Biochemist: What is the target, and where does the binder sit?

Structural biologist: It is a putative quinol monooxygenase from Alphaproteobacteria, possibly just one domain of it. A nanobody is modelled against a patch near its C-terminus, where a helix runs through a loop into a strand. All structures and changes in binding here are computed predictions, not laboratory measurements.

Biochemist: The target sequence is: MTQRDQLTAAEIRLIAIVQAKPGHEEAVADILKGAVELSRNEEGCLEYSLHRDREAAGRFVFIECWANADALAAHEQTAHFLHLGELLPQHIDGAVDILKLQSLY

The starting nanobody is: QVQLQESGGGLVMTGGSLRLSCAVSGRTPGLYQMAWFRQAPGKEREFVSGMYLYSPKTYSADSVKDRFTISRDKTKNTVYLQMNSLKPEDTAVYYCAAGGLFRTASRDSPESYGYWGQGTQVTVSS

Co-folded model of the target and the binder:
Amino acid sequence: MTQRDQLTAAEIRLIAIVQAKPGHEEAVADILKGAVELSRNEEGCLEYSLHRDREAAGRFVFIECWANADALAAHEQTAHFLHLGELLPQHIDGAVDILKLQSLY
Amino acid sequence: QVQLQESGGGLVMTGGSLRLSCAVSGRTPGLYQMAWFRQAPGKEREFVSGMYLYSPKTYSADSVKDRFTISRDKTKNTVYLQMNSLKPEDTAVYYCAAGGLFRTASRDSPESYGYWGQGTQVTVSS
């Protein structure tokens, strides 16, 4: 096992940013809310919360933490995750941007 | 599996025009983004133009934004790159690329696209 393998076993912190099309803000909110409880119940889910930007009602942010890369990979194969991929395209602008984060403190 | 096939490349004089086509076939669940990239000899593959399949919005690299236009014919499941006012520096192999809804790199990065065509050569002579 290399030092790189040890680093990839660390917790995975990320945010996911979703931008609704004008007039689709509430549809997007409802779609995203549908994934929250199921995701929180997954093995290896340490944090999964949905937020709306106070200054831009159509911008939504997931704040997530997963125990390791395997937990995140499993999440991406769940029915509720794949369901987001089916519903969101018609209601959002651009892609869903994923920022994987390294904690500095 | 998604398959991408480019066509329309060739030799053209400076100032000329070409239209590239990218035929999209196969099963496409989750396909969301399309882009053109190009690679000149000895250089890195670079972003040219892109679009989202559920939006009329398009974007292009600054070097081509007034000359190249990406578009889509939904009925033919085909993406195009209209290239006008061609210059010798546009000489490259042009690649069609496709990606999904979730993006961990910028839309300008090859890493954002999981499916690629074989490429078509465009040569612009003086």

How do they meet?

Structural biologist: I number each chain sequentially, without an antibody scheme. The binder's Tyr32 in CDR1, and Tyr52 and Tyr54 in CDR2, lie along the target's Pro89 to Ala95, while its Lys57 forms a salt bridge with target Asp93. CDR3 residues 101 to 104 run beside target Val96 to Ile98. This is our initial working design.

Biochemist: What happens with Tyr32→Gly/Tyr54→Phe/Leu101→Gln?

Structural biologist: The modelled interaction gets much weaker, with no reliable placement of the binder. Tyr32 and Tyr54 normally rest on target Pro89, and Leu101 on target Leu88 and Val96. Removing a ring and making the leucine polar plausibly costs hydrophobic contact, though the edits cannot be judged separately.

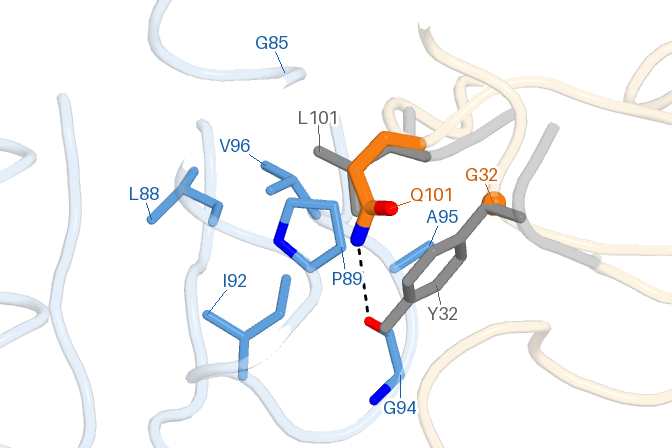
Leu101→Gln and Tyr32→Gly near target Leu88, Pro89 and Val96, with old side chains gray, new ones orange and target residues blue. Here and below, any dashes link polar atoms that lie close in one sampled model; the description keeps to bonds found in a majority of the models.

Biochemist: And Leu31→Ile/Gln33→Glu/Ser106→Pro?

Structural biologist: This candidate is expected to be a stronger binder and becomes the working design. Gln33 only grazes target Ala95, whereas Glu33 settles against it. Positions 31 and 106 make no lasting contact before or after. Binder Tyr52 gains a hydrogen bond to the target's Pro89 backbone and contact with Ile92, while Tyr32 leaves target Gly94 and Ala95. Glu33 is the visible change, but the others could act indirectly.

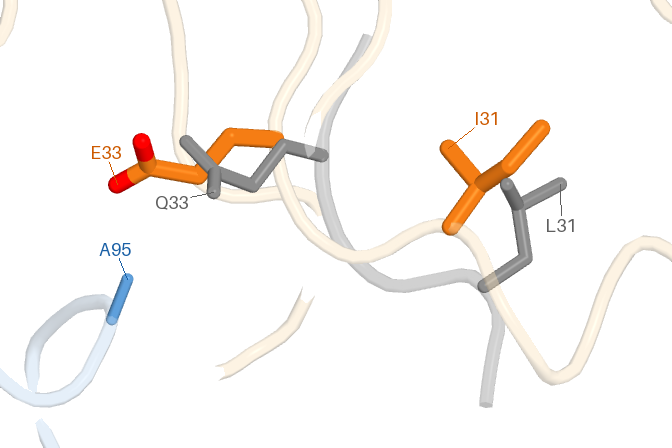
Gln33→Glu and Leu31→Ile, with target Ala95.

Biochemist: What about Gly100→Arg/Thr104→Ser in CDR3?

Structural biologist: The pair is predicted to be very harmful. Ser104 still touches target Ile98, but Arg100 finds no stable partner where glycine brushes target Ala95. Binder Glu33 loses Ala95, and Tyr52 loses its new contacts. Perhaps position 100 has little room for a side chain.

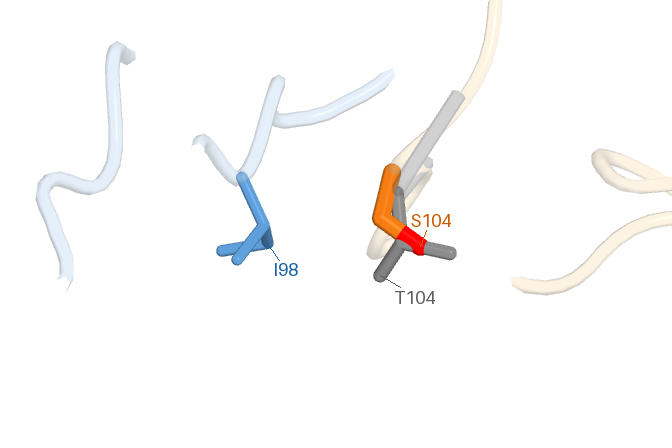
Thr104→Ser beside target Ile98.

Biochemist: How does Tyr54→His/Ser55→Tyr/Arg103→Leu fare?

Structural biologist: It is expected to be a far weaker binder, and no dependable pose emerges. Arg103 pairs its backbone with target Val96 and Ile98 and its charge with Asp97; leucine cannot supply that salt bridge. The CDR2 edits, beside target Pro89 and Asp93, may also contribute.

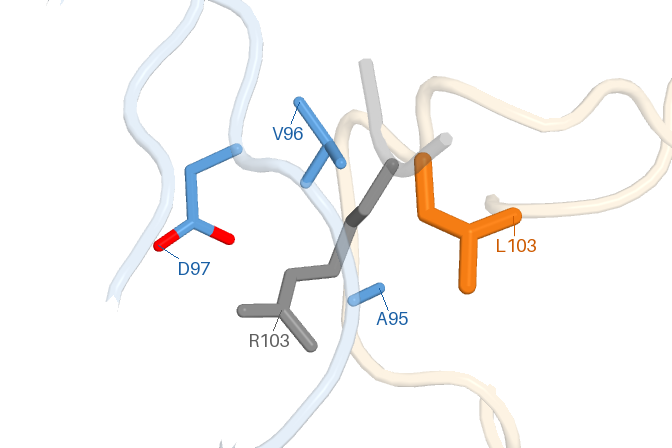
Arg103→Leu near target Ala95, Val96 and Asp97.

Biochemist: And Tyr32→Phe/Tyr54→Pro/Pro56→Asp?

Structural biologist: The modelled interaction gets stronger, so all three edits enter the working design. Phe32 and Pro54 both keep contact with target Pro89, giving up the tyrosines' hydrogen bonds to target Gly85 and Lys21, respectively. Position 56 stays clear of the target, while binder Tyr59 gains a hydrogen bond to the target's Asp93 backbone. Nonpolar rings seem sufficient against Pro89, and moving the proline may reshape CDR2.

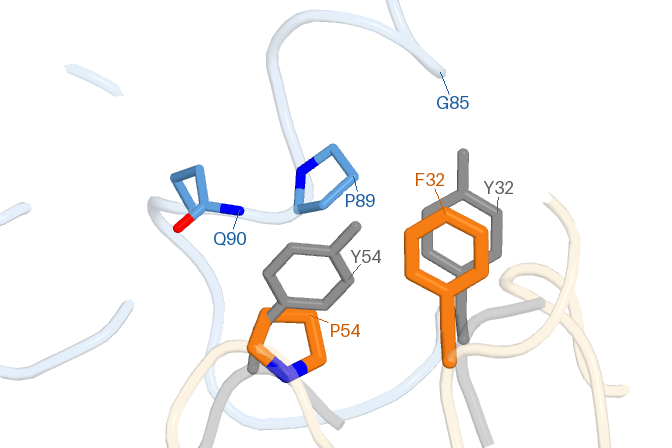
Tyr54→Pro and Tyr32→Phe near target Gly85, Pro89 and Gln90.

Biochemist: What does Glu33→Arg/Leu101→Phe do?

Structural biologist: The predicted harm is large, and the binder has no convincing position. Glu33 by now hydrogen-bonds to the target's Ala95 backbone, and Leu101 fits against target Gly85 and Pro89. Reversing the charge at one spot or adding bulk at the other could spoil that fit.

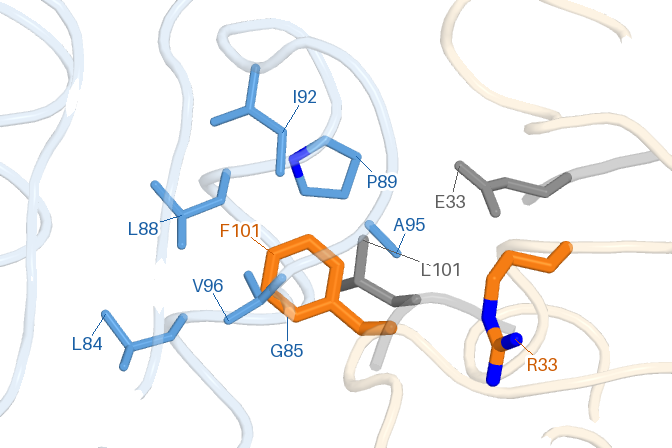
Leu101→Phe and Glu33→Arg near target Gly85, Pro89 and Ala95.

Biochemist: How about Ser55→His/Phe102→Trp?

Structural biologist: These edits are predicted to be harmless but no improvement, so the working design stays. Trp102 covers the same target residues as phenylalanine: Phe81, Val96 and Ile98. That hydrophobic patch apparently accepts a larger ring. His55 leans on target Lys21 and hydrogen-bonds to the Ile92 backbone, both of which serine only skims, yet brings no net gain.

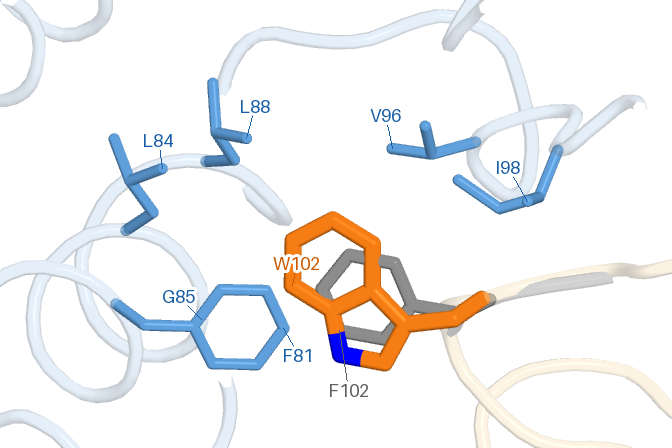
Phe102→Trp against target Phe81, Val96 and Ile98.

Biochemist: And Phe32→Ile/Tyr52→Asn/Leu101→Val?

Structural biologist: The modelled interaction gets far weaker. Ile32 and Val101 retain their predecessors' contacts, but Asn52 reaches only target Gly94, whereas tyrosine spans Ile92 to Ala95. Binder Glu33 also lets go of target Ala95, and Lys57 of Asp93. These smaller side chains may fill the interface less well.

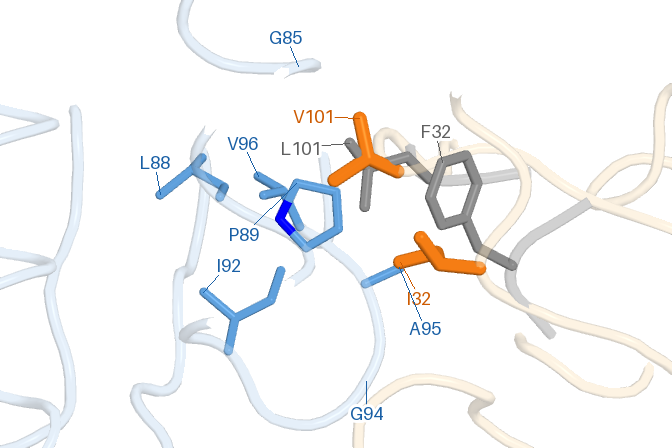
Leu101→Val and Phe32→Ile near target Gly85, Pro89 and Ala95.

Biochemist: What comes of Tyr52→Gln/Thr104→Tyr?

Structural biologist: A stronger binder is expected, and this becomes the working design. Gln52 covers less of the target loop than tyrosine but hydrogen-bonds to Asp93. Binder Phe32 spreads onto target Ile92, Gly94 and Ala95, possibly using the vacated space, although Pro54, Lys57 and Tyr59 lose contacts. Tyr104 meets target Ile98 as threonine does, with a broader surface to offer. Either edit could account for the gain.

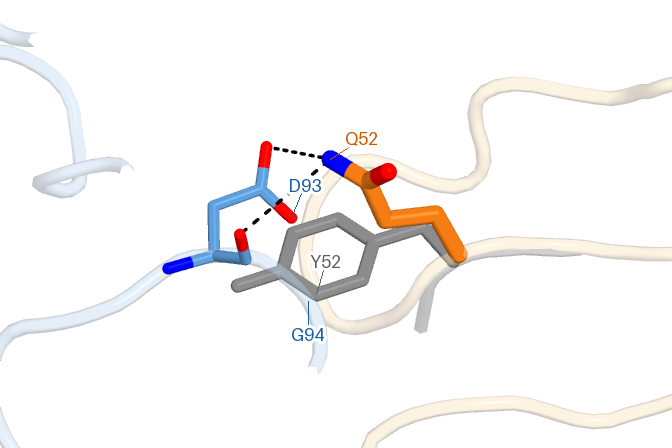
Tyr52→Gln near target Asp93 and Gly94, with the old binder laid onto the new pose.

Biochemist: And exchanging amide and acid, with Glu33→Gln/Gln52→Glu?

Structural biologist: That is predicted to be harmful. Gln33 loses its hold on target Ala95, and Glu52 keeps Gly94 but loses Asp93. Glutamine can donate a hydrogen bond to aspartate, whereas a charged glutamate cannot and probably repels it.

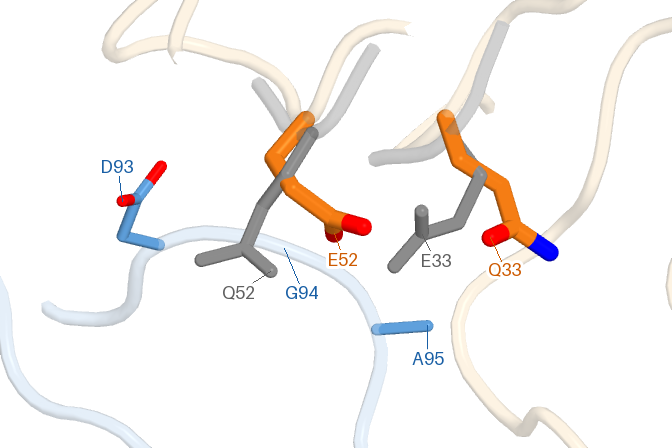
Gln52→Glu and Glu33→Gln near target Asp93, Gly94 and Ala95.

Biochemist: What about Leu53→Gly/Gly100→Ser/Phe102→Ser?

Structural biologist: The modelled interaction gets much weaker, leaving the binder's placement uncertain. Serine at 102 would leave target Phe81, Val96 and Ile98 without their hydrophobic partner. Glycine may also loosen position 53, whose backbone pairs with target Gly94, and Ser100 adds a side chain near target Ala95.

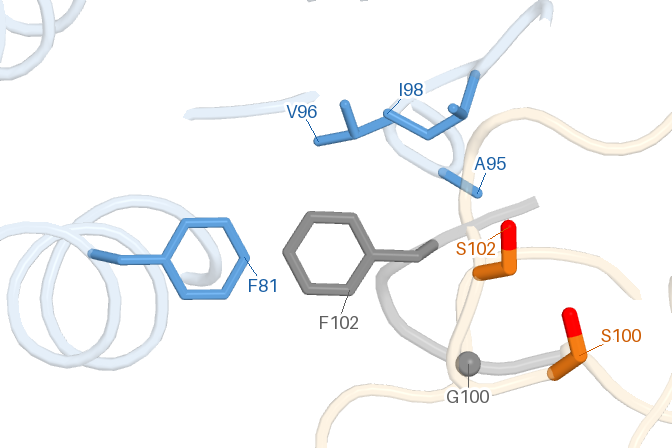
Phe102→Ser and Gly100→Ser near target Phe81, Ala95, Val96 and Ile98, with the candidate laid onto the earlier pose.

Biochemist: How does Glu33→Asp/Leu53→Ile/Gly100→Tyr turn out?

Structural biologist: It is expected to be a much weaker binder. The pose moves, the hydrogen bonds to target Ala95 and Gly94 disappear, and none of the new residues keeps a steady contact. Aspartate may be too short, or tyrosine too bulky.

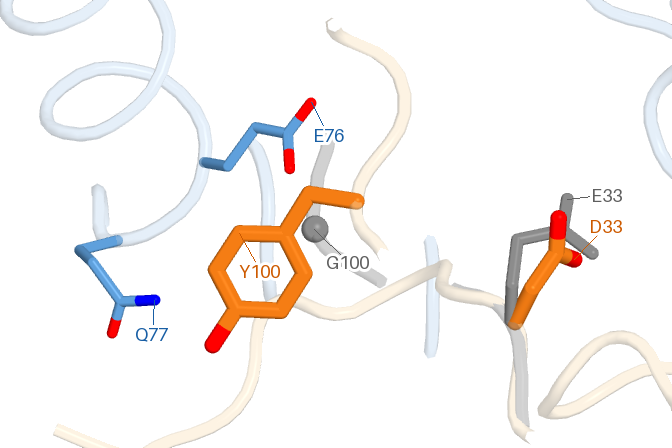
Gly100→Tyr and Glu33→Asp with target Glu76 and Gln77, the old binder laid onto the new pose.

Biochemist: And Glu33→Ala/Gln52→Tyr/Tyr104→Thr?

Structural biologist: Together they are predicted to be strongly harmful. Ala33 cannot make glutamate's bond to target Ala95, and Tyr52 touches Gly94 without bonding to Asp93. Thr104 keeps target Ile98, but binder Leu53 loses its backbone pairing. Two edits restore earlier residues, so losing Glu33 plausibly deepens the drop.

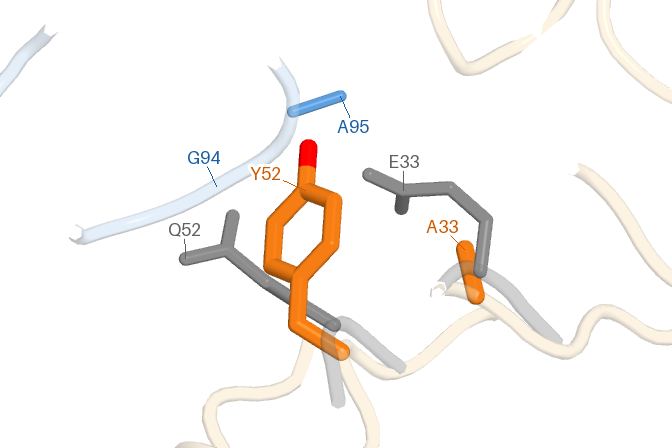
Gln52→Tyr and Glu33→Ala near target Gly94 and Ala95, with the old binder laid onto the new pose.

Biochemist: What happens with Phe32→Asn/Pro54→Tyr/Tyr104→Thr?

Structural biologist: The modelled interaction gets substantially weaker. Asn32 trades broad nonpolar contact for a hydrogen bond to the target's Gly94 backbone. Tyr54 sits on target Pro89 and Gln90, where proline sits on Lys21 and Asp93, and Thr104 stays on Ile98. Binder Glu33 and Gln52 lose their bonds to Ala95 and Asp93, suggesting that the loop contacts depend on one another.

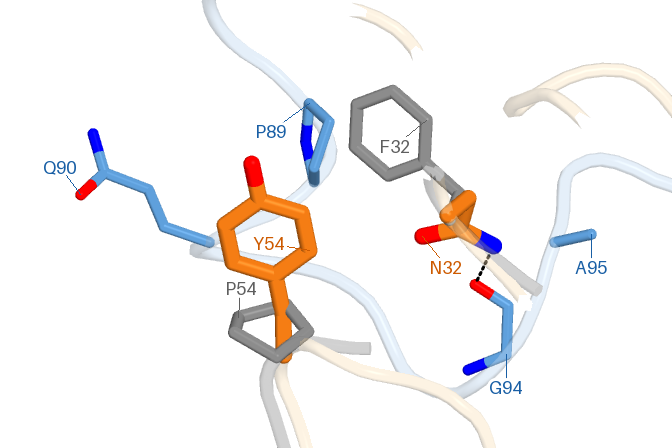
Phe32→Asn and Pro54→Tyr near target Pro89, Gln90 and Gly94, with the old binder laid onto the new pose.

Biochemist: And Leu53→Tyr/Ser55→Arg/Tyr104→Val?

Structural biologist: A far weaker binder is expected. Tyr53 keeps the backbone bond to target Gly94, Val104 still meets Ile98, and Arg55 replaces serine's hydrogen bonding to Asp93 with a salt bridge. But binder Gln52 loses its bond to that aspartate, and Glu33 loses target Ala95. The new charge pair may displace a better arrangement.

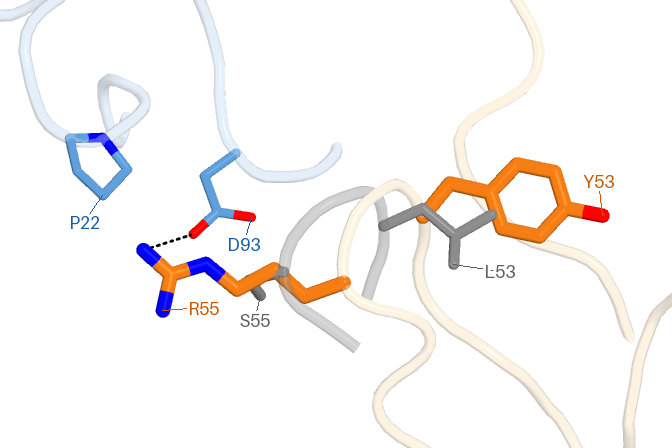
Ser55→Arg and Leu53→Tyr near target Pro22 and Asp93.

Biochemist: What of Glu33→Tyr/Leu53→Thr/Tyr104→Met?

Structural biologist: The combination is predicted to be harmful. Tyr33 rests on target Ala95 without glutamate's hydrogen bond, a possible cause. Thr53 keeps the backbone link to target Gly94 and Met104 keeps Ile98, while binder Arg103 lies less closely against target Asp97.

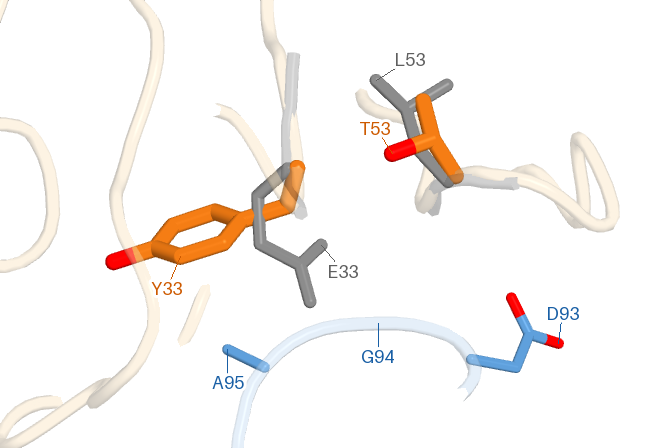
Leu53→Thr and Glu33→Tyr near target Asp93, Gly94 and Ala95.

Biochemist: And Glu33→Gln/Pro54→Gly/Phe102→Ile?

Structural biologist: The modelled interaction gets much weaker. Ile102 keeps target Val96 but misses Phe81 and Ile98, suggesting that hydrophobicity without a ring's reach is insufficient. Gln33 and Gly54 merely brush their former partners, and binder Leu53 loses its bond to target Gly94.

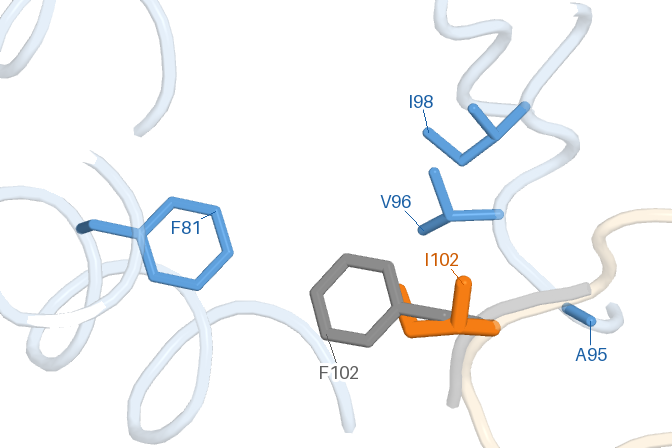
Phe102→Ile near target Phe81, Val96 and Ile98.

Biochemist: Which design comes out best overall?

Structural biologist: The working design carrying Leu31→Ile/Tyr32→Phe/Gln33→Glu/Tyr52→Gln/Tyr54→Pro/Pro56→Asp/Thr104→Tyr/Ser106→Pro. It is expected to be a far stronger binder than the start, with a confidently predicted interface.

Its sequence is: QVQLQESGGGLVMTGGSLRLSCAVSGRTPGIFEMAWFRQAPGKEREFVSGMQLPSDKTYSADSVKDRFTISRDKTKNTVYLQMNSLKPEDTAVYYCAAGGLFRYAPRDSPESYGYWGQGTQVTVSS

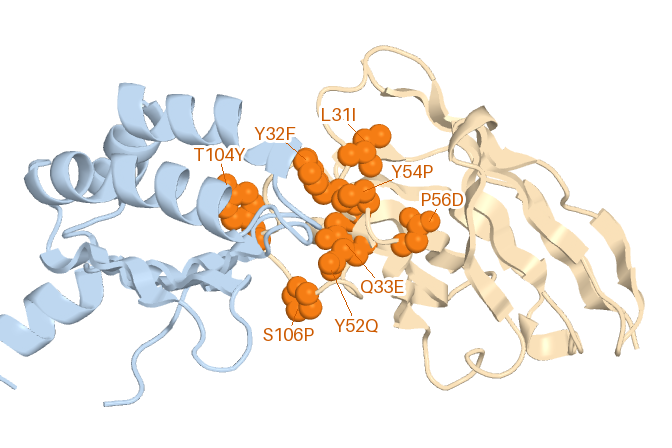
The whole final complex, target pale blue and binder pale orange, with side chains that differ from the start as orange spheres.

Biochemist: So what does this target want from a binder?

Structural biologist: The edits come in groups, so individual preferences are inferences. The predictions favor CDR3 pairing its backbone with target Val96 and Ile98, with leucine at 101 against the helix, an aromatic at 102 over Phe81, arginine at 103 facing Asp97, and tyrosine at 104 on Ile98.

Along the target's loop, they favor binder Phe32 for nonpolar cover and Glu33 bonding to the Ala95 backbone. In CDR2, neutral Gln52 and Ser55 hydrogen-bond to target Asp93, Leu53 pairs its backbone with Gly94, and Pro54 rests by Lys21.

They disfavor replacing binder Glu33 or Gly100, putting an acid at 52, and losing the ring at 32 or 102. A new hydrogen bond or salt bridge seems a poor trade if it disturbs the contacts around it.